A phenylalanine at the end of a short helix marked this site on the ubiquitin-like protein ATG12 from Stramenopiles, with a cysteine beside it and acidic side chains nearby. The binder was a nanobody, numbered here sequentially along its chain, as is the target. All structures and changes in binding were computed, not measured in the lab.

Target sequence: MSDPSSENANTNGQGNPAAEEKVKVHFVAVGSAPMMKKTKFQIGADQRFSSVITFLRKILKLSGTGSSLFLYCNSAFAPGPDECVGDLRDCFNVRGELVINYSLQEAWG

Starting nanobody: EVQLVESGGGLVQPGGSLRLSCAASGFTFSYHHMSWVRQAPGKGLEWIGRIGTDGYTNYNPSLESLVTISRDNSKNTLYLQMNSLRAEDTATYYCARAEPVRIGGRFRMQQTVWGQGTTVTVSS

A model of the two together, with the target as the first chain:
């Protein structure tokens, strides 16, 4: 730690996650998106957000259909597929959980 | 202007307790994550922990048993409770506002606004 004004390496969760570290993910349906019976899951902190997208599509039975599915963090931004899940949790968690809103439509008005 | 002002530092005996305060002004305190960071004399910065807008806390595992972070959004004040203090806890303690920042293509929490620090000395 060498620079107090930019000491980001000392923040929690900024080191390499342990291989077994899990992130709690809470999926919340928006609009006409199908609600699920189970909405909370764990995923490895070292996984990329693309794994979250693929997992949710499988659960919703949208794999291979070409149907649009939009995922948002904190109802505010759409994480890219290469984002590290542990980083998203560290920065954007709600009470320790990564809350992901999902929708079948992009423009919410 | 954005300001963070720490207070409550001083001399405390080993085994003692101390509560630090951080008064925030110039921004909407309740919208921001807040952190405590310390620096022992001649050492680098050591992150203590962070508290979210909803009061959820995350701590440096090596310090988790010694500290409690809390906030009072109605008073724009961040707190650090320290217990069972040891000589190695002697440091300047800083309050900071933390933001998600994209660095090297990844999001990182970064302390973007700092207070001036308050000094805690643990000595008999």
């Amino acid at each position: 730690m060498s620079d107090p004004s930019s000491e980001n390496a000392n923040t929690n969760g900024q080191g390499n996650p342990a291989a077994e570290e899990k992130v709690k993910v809470h999926f919340v349906a928006v609009g006409s998106a199908p609600m699920m019976k189970k909405t909370k899951f764990q995923i490895g902190a070292d996984q990329r957000f693309s794994s979250v997208i693929t997992f949710l599509r499988k659960i919703l039975k949208l794999s291979g259909t070409g149907s649009s599915l939009f995922l948002y963090c904190n109802s505010a931004f759409a994480p890219g597929p290469d984002e590290c899940v542990g980083d998203l949790r560290d920065c954007f968690n709600v009470r320790g959980e990564l809350v992901i809103n999902y929708s079948l439509q992009e423009a919410w008005g | 202007e954005v300001q963070l002002v720490e207070s409550g530092g001083g001399l405390v005996q080993p085994g003692g307790s101390l509560r630090l305060s951080c008064a925030a002004s110039g921004f909407t305190f309740s919208y921001h994550h807040m952190s405590w960071v310390r620096q022992a004399p001649g050492k680098g910065l050591e992150w203590i922990g962070r508290i979210g807008t909803d009061g959820y806390t995350n701590y440096n595992p090596s310090l988790e048993s010694l500290v409690t972070i809390s906030r009072d959004n109605s008073k724009n004040t961040l707190y650090l409770q320290m217990n069972s203090l040891r000589a190695e806890d002697t440091a300047t303690y800083y309050c900071a506002r933390a933001e998600p920042v994209r660095i090297g293509g990844r999001f990182r929490m970064q302390q973007t606004v700092w207070g001036q620090g308050t000094t805690v000395t643990v000595s008999s």

In the starting model, the nanobody's CDR3 loop covered target Cys91 and Phe92 and paired with Glu83 and Asp87. CDR2 met target Asp90, Arg95 and Gly96, while the framework lay against the target's N-terminal stretch. Each design was built from, and compared with, the best so far: the incumbent.

Predicted affinity after p.Arg108Leu, in CDR3, stood below that of the incumbent. The arginine had formed a salt bridge with target Asp87, whereas the leucine variant could not be placed reliably. Leucine offers a carboxylate neither charge nor hydrogen bonds, so losing that pairing was a likely cause.

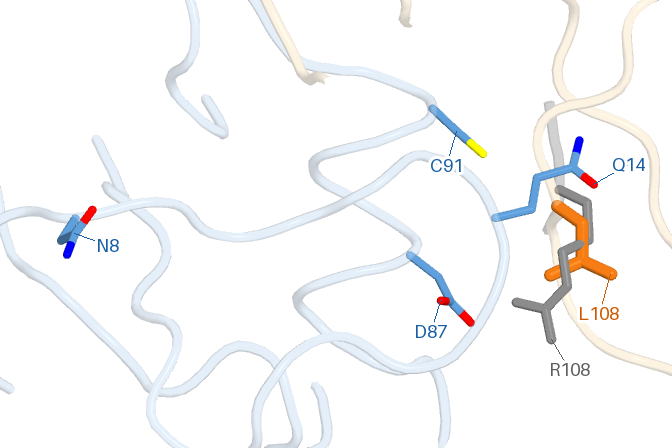
The p.Arg108Leu site with target Asp87 and Cys91, showing the old side chain in gray, the new one in orange and target residues in blue. In every panel, a dashed line is a polar contact in that particular model; some don't hold up in repeat predictions, and the text doesn't count them.

Carrying p.Phe107Val, the binder was impaired in modelled binding relative to the incumbent. This CDR3 ring had rested against target Phe77, Glu83 and Phe92. No dependable arrangement emerged with valine, which is also hydrophobic but was probably too short to reach the target's aromatic rings.

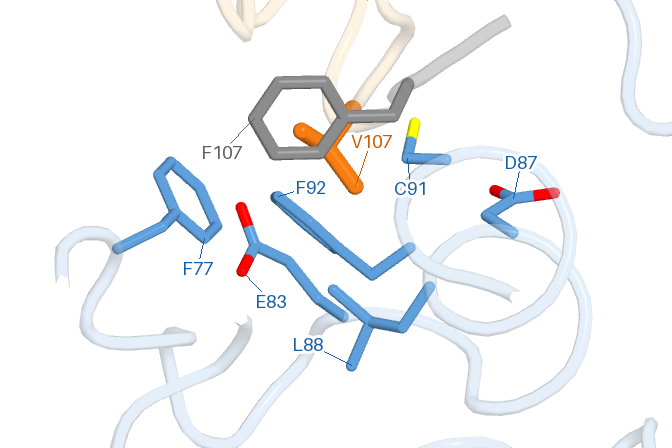
The p.Phe107Val site with target Phe77, Glu83 and Phe92.

According to the prediction, p.Arg108Asn made the binder worse at holding the target. Its bound position was uncertain. Asparagine can donate hydrogen bonds, but it is short and neutral. Together with the leucine result, this suggested that target Asp87 called for arginine's charge or reach, and that polarity alone was insufficient.

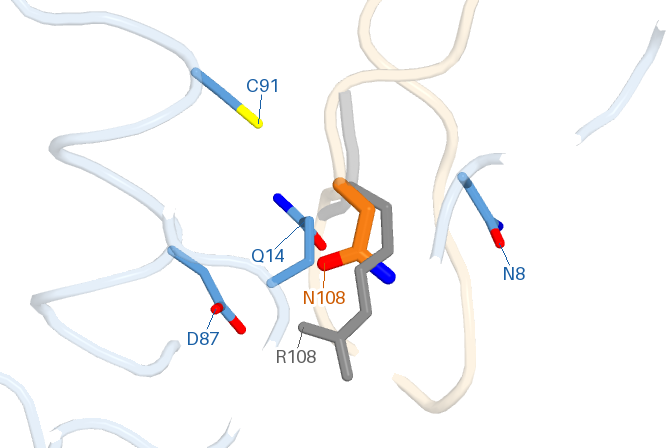
The p.Arg108Asn variant laid onto the earlier pose, beside target Asp87 and Cys91.

The CDR2 mutation p.Tyr56Lys left the nanobody a far weaker predicted binder. Tyrosine had lain against target Arg95 and Gly96, and the lysine design had no trustworthy placement. A flat ring suits both an arginine side chain and the exposed backbone at a glycine. Lysine presumably removed that surface while bringing a like charge near Arg95.

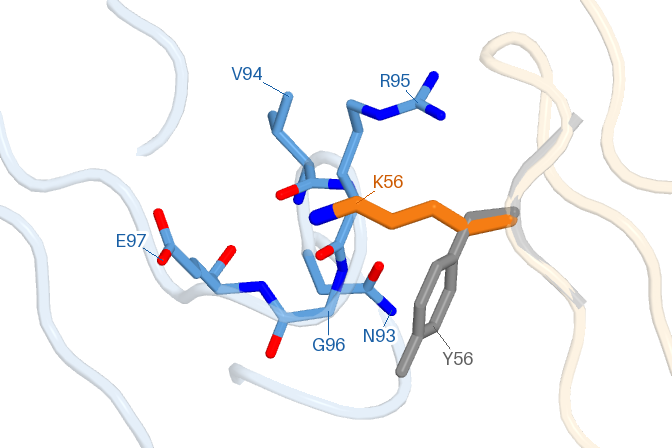
The p.Tyr56Lys variant overlaid on the earlier pose, with target Arg95 and Gly96.

The computed outcome of p.Asp54Trp for engagement of the target was a loss. This CDR2 aspartate had nestled against target Arg95, with hydrogen bonds involving the backbone of each residue. The model could not settle on a complex with tryptophan, whose bulk may have disrupted this close fit.

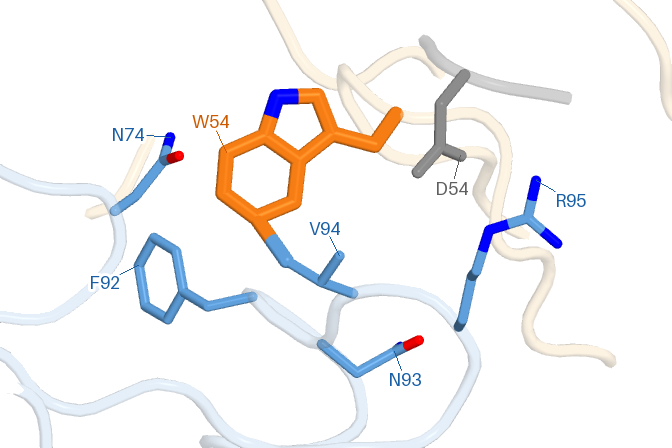
The p.Asp54Trp site with target Asn93, Val94 and Arg95.

For p.Gln110Ser, in CDR3, the prediction read as probably a neutral change. Glutamine had only grazed target Ser5 and Ser6, whereas serine hydrogen-bonded to the Ser5 backbone and leaned on Ser6. The pose shifted, and binder Met109 gained a backbone-to-backbone hydrogen bond with target Glu7. These additions brought no evident advantage, and the incumbent stayed.

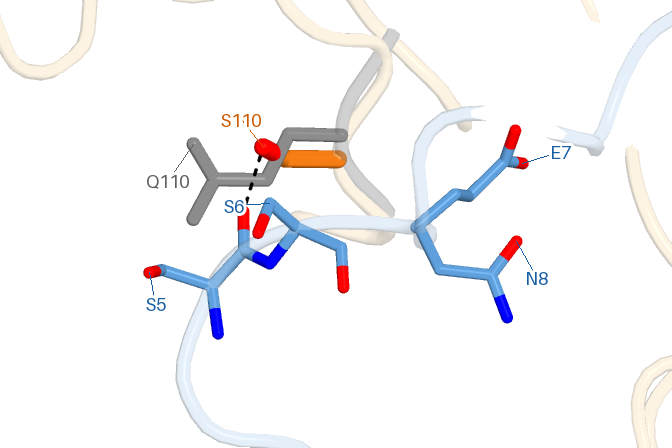
The p.Gln110Ser site with target Ser5, Ser6 and Glu7.

Modelled affinity after p.Arg106Tyr fell far below that of the incumbent. The CDR3 arginine had touched target Cys84 and formed a salt bridge with Asp87, though it also sat near the positive charge of target Arg48. The tyrosine variant lacked a reliable pose. Losing the bridge plausibly outweighed any relief from repulsion.

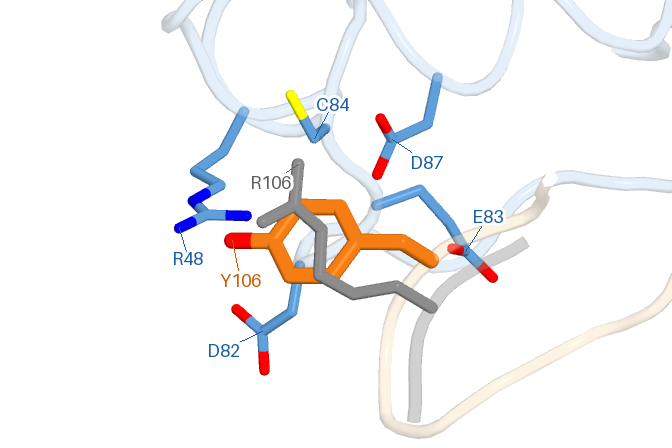
The p.Arg106Tyr variant laid onto the earlier pose, with target Arg48, Cys84 and Asp87.

With p.Arg102Lys in CDR3, the binder was essentially unchanged in predicted binding. Although the pose moved, lysine preserved the salt bridge that arginine had made with target Glu83, suggesting that either long, positive side chain could serve. The mutation was not carried forward.

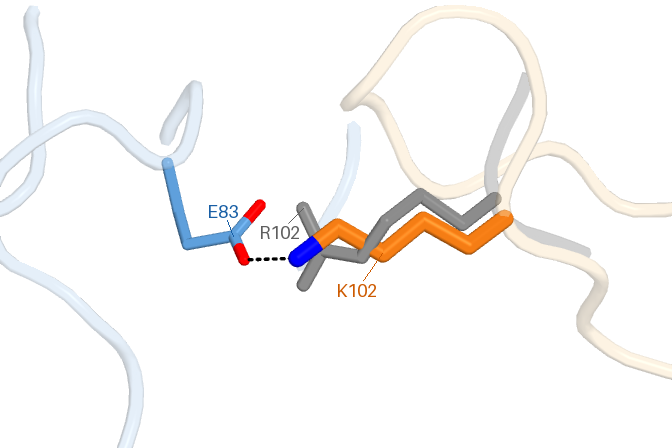
The p.Arg102Lys site with target Glu83.

In the prediction, p.Gln110His made the binder no better or worse at holding the target. In place of glutamine's glancing touch, histidine rested on target Ser5 and hydrogen-bonded to its backbone. The binder shifted, and its Trp47 and Met109 gained hydrogen bonds to target Glu7. As with serine, the incumbent remained, perhaps because pinning down a terminal loop costs about as much as the new bonds return.

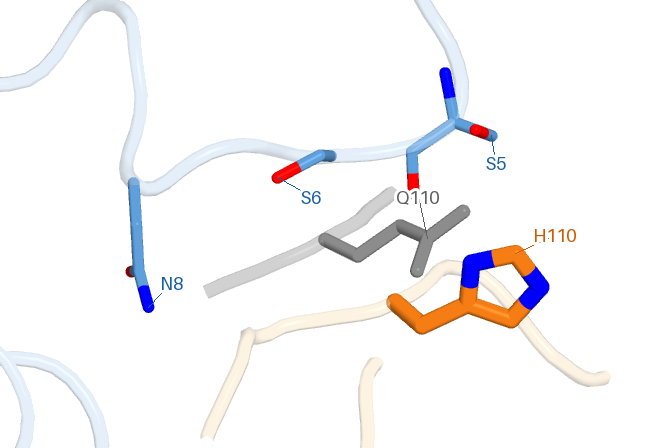
The p.Gln110His site with target Ser5, Ser6 and Asn8.

Together, p.Asn58Ala in CDR2 and p.Ala98Glu in CDR3 left the nanobody a stronger predicted binder, and this design became the incumbent. Asn58 had only brushed target Asn12, while Ala58 made no lasting contact, nor did either residue at position 98. The pose shifted, and framework Tyr94 replaced Leu45 against target Pro4. These contacts did not explain the gain, and neither mutation could be credited alone.

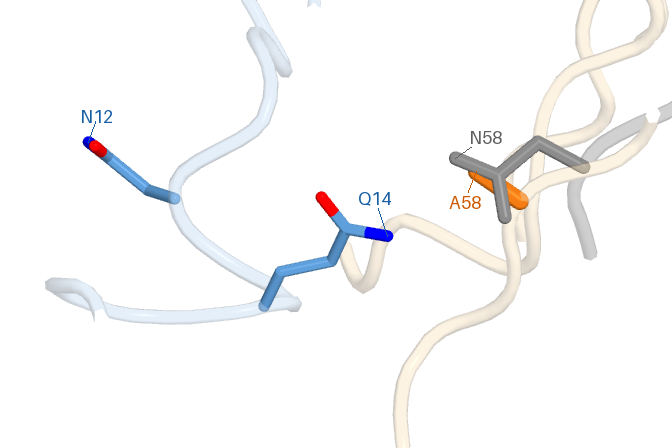
The p.Asn58Ala site with target Asn12 and Gln14.

On this new background, the modelled outcome of p.Gln111Leu for target engagement was a large loss. The CDR3 glutamine had sat against target Ala9 and hydrogen-bonded to its backbone. Leucine, which yielded no clear binding mode, has a similar size but no amide, pointing to a role for that polar group.

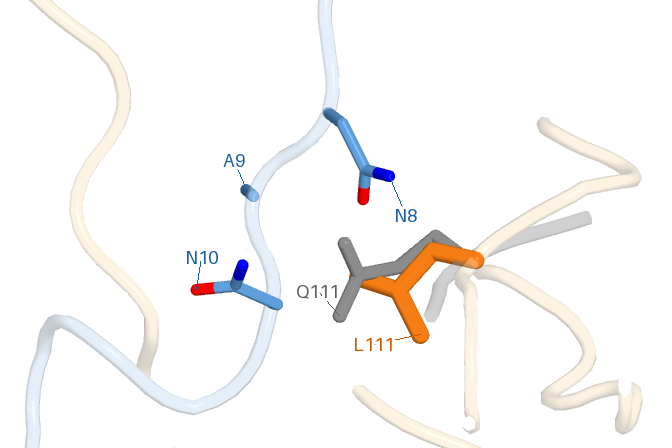
The p.Gln111Leu variant superimposed on the earlier pose, with target Asn8, Ala9 and Asn10.

The prediction marked p.Gln111Arg as probably a worse binder. Its placement was also unresolved. Arginine can donate hydrogen bonds, but it is longer and charged, so the fit near target Ala9 seemed to depend on glutamine's dimensions or neutrality as well as its polarity.

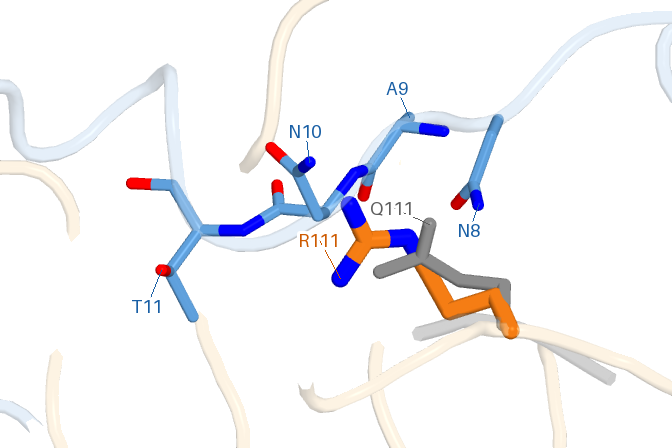
The p.Gln111Arg variant laid onto the earlier pose, with target Ala9, Asn10 and Thr11.

Expected affinity after p.His33Ile, in CDR1, stood far below that of the incumbent. Histidine had made only marginal contact with target Cys91, and the isoleucine design could not be positioned with confidence. So slight a contact did not account for the loss, although histidine might have helped shape the neighbouring binder loops.

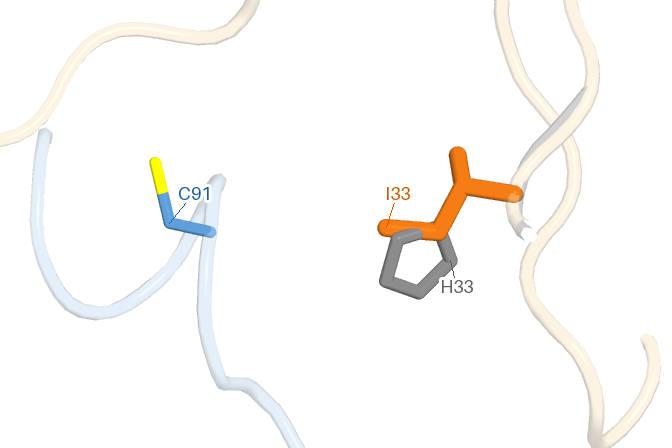
The p.His33Ile variant overlaid on the earlier pose, beside target Cys91.

Carrying p.Phe107Trp, the binder was improved in computed binding and became the incumbent. Where phenylalanine had met target Phe77, Glu83 and Phe92, tryptophan rested on Phe92 alone, and binder Arg106 no longer sat close to target Arg48. The broader ring, the eased repulsion or both may have helped. Set beside valine, the result suggested a preference for a large aromatic side chain, even one with fewer partners.

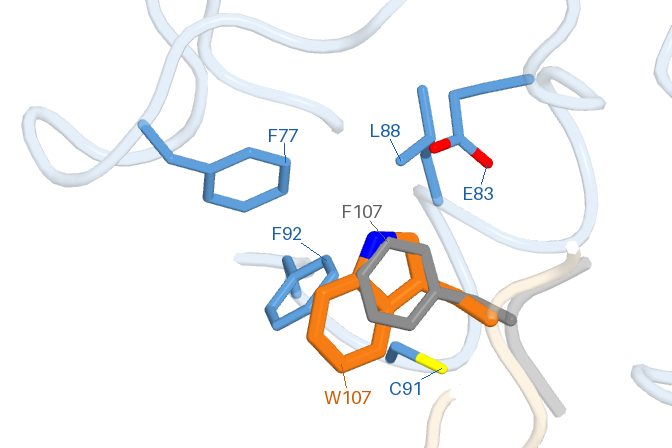
The p.Phe107Trp site with target Phe77, Glu83 and Phe92.

According to the model, p.Tyr59Met made the binder neither better nor worse at holding the target. Neither side chain at this CDR2 position had a persistent target contact, which fitted the neutral result. The incumbent kept its tyrosine.

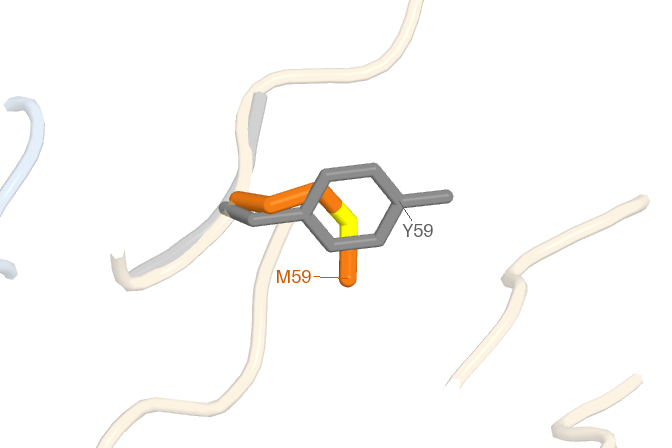
The p.Tyr59Met site, with no target residue close enough to be drawn.

The CDR2 mutation p.Gly52Tyr left the nanobody a stronger binder in the prediction, and it was carried forward. Glycine had made no steady contact. Tyrosine lay against target Asp90 and Asn93, hydrogen-bonding to the Asp90 backbone and to Asn93, while binder Val37 lost its contact with target Ala9. The ring probably filled vacant space at the end of the helix, where exposed polar groups suit a side chain bearing a hydroxyl.

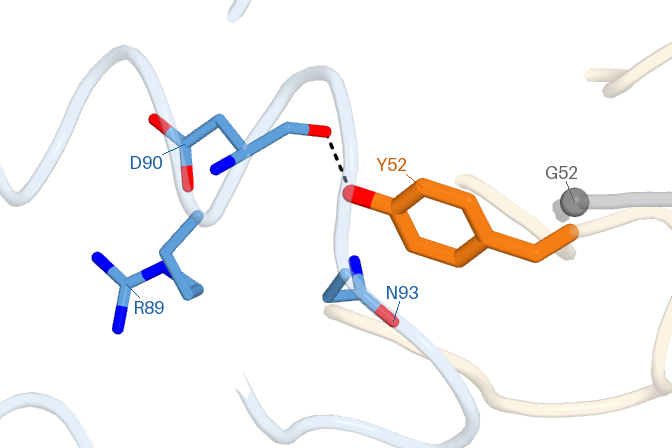
The p.Gly52Tyr site with target Arg89, Asp90 and Asn93.

The predicted outcome of p.Arg102Gly for engagement of the target was a large loss. Arginine had paired with target Glu83, and no credible pose emerged with glycine. Since lysine had been tolerated earlier, the missing positive charge was a likely cause, though glycine may also have loosened CDR3.

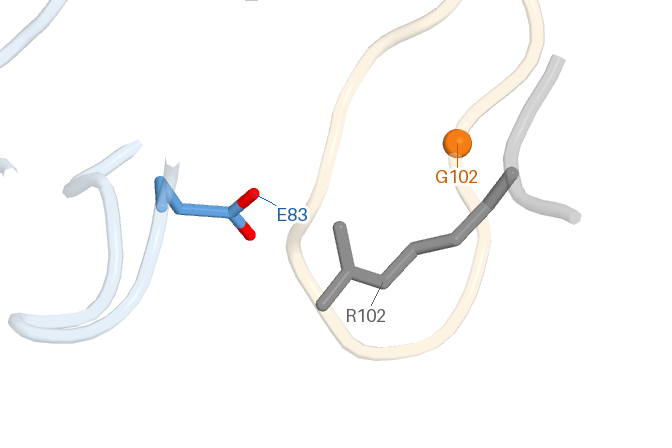
The p.Arg102Gly variant laid onto the earlier pose, beside target Glu83.

The best design overall combined p.Gly52Tyr, p.Asn58Ala, p.Ala98Glu and p.Phe107Trp. It ranked far above the start in predicted binding, and its interface was modelled with confidence.

Final nanobody: EVQLVESGGGLVQPGGSLRLSCAASGFTFSYHHMSWVRQAPGKGLEWIGRIYTDGYTAYNPSLESLVTISRDNSKNTLYLQMNSLRAEDTATYYCAREEPVRIGGRWRMQQTVWGQGTTVTVSS

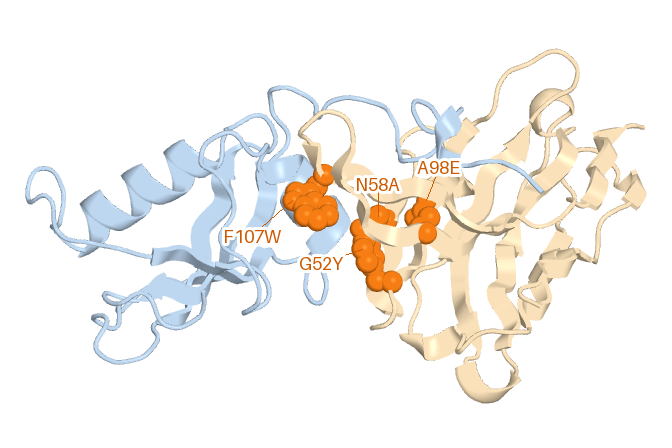
The whole final complex, with the target in pale blue, the binder in pale orange and the side chains that differ from the start as orange spheres.

Against this target, the predictions favored aromatic packing on the short helix, bordered by positive charges. In the binder's CDR3, that meant a large ring, Trp107, on target Phe92, with Pro100 against Cys91 and Phe92 and Met109 against Cys91. It also meant arginine or lysine at binder position 102 for target Glu83, and Arg106 for target Asp87. Binder Arg108 was preferred to both replacements, although its salt bridge was not among the final contacts. In CDR2, the models favored Tyr52 against target Asp90 and Asn93, with compact Asp54 and aromatic Tyr56 at target Arg95.

The predictions also favored keeping binder His33 and Gln111, the latter ending up with Trp47 against target Thr11, and taking Ala58 and Glu98 as a pair. Binder positions 59 and 110 accepted the mutations tried without benefit. The changes to avoid, by these predictions, were neutralizing the CDR3 arginines, shrinking the side chain at binder position 107, and placing a bulky residue at 54 or a positive one at 56, next to target Arg95.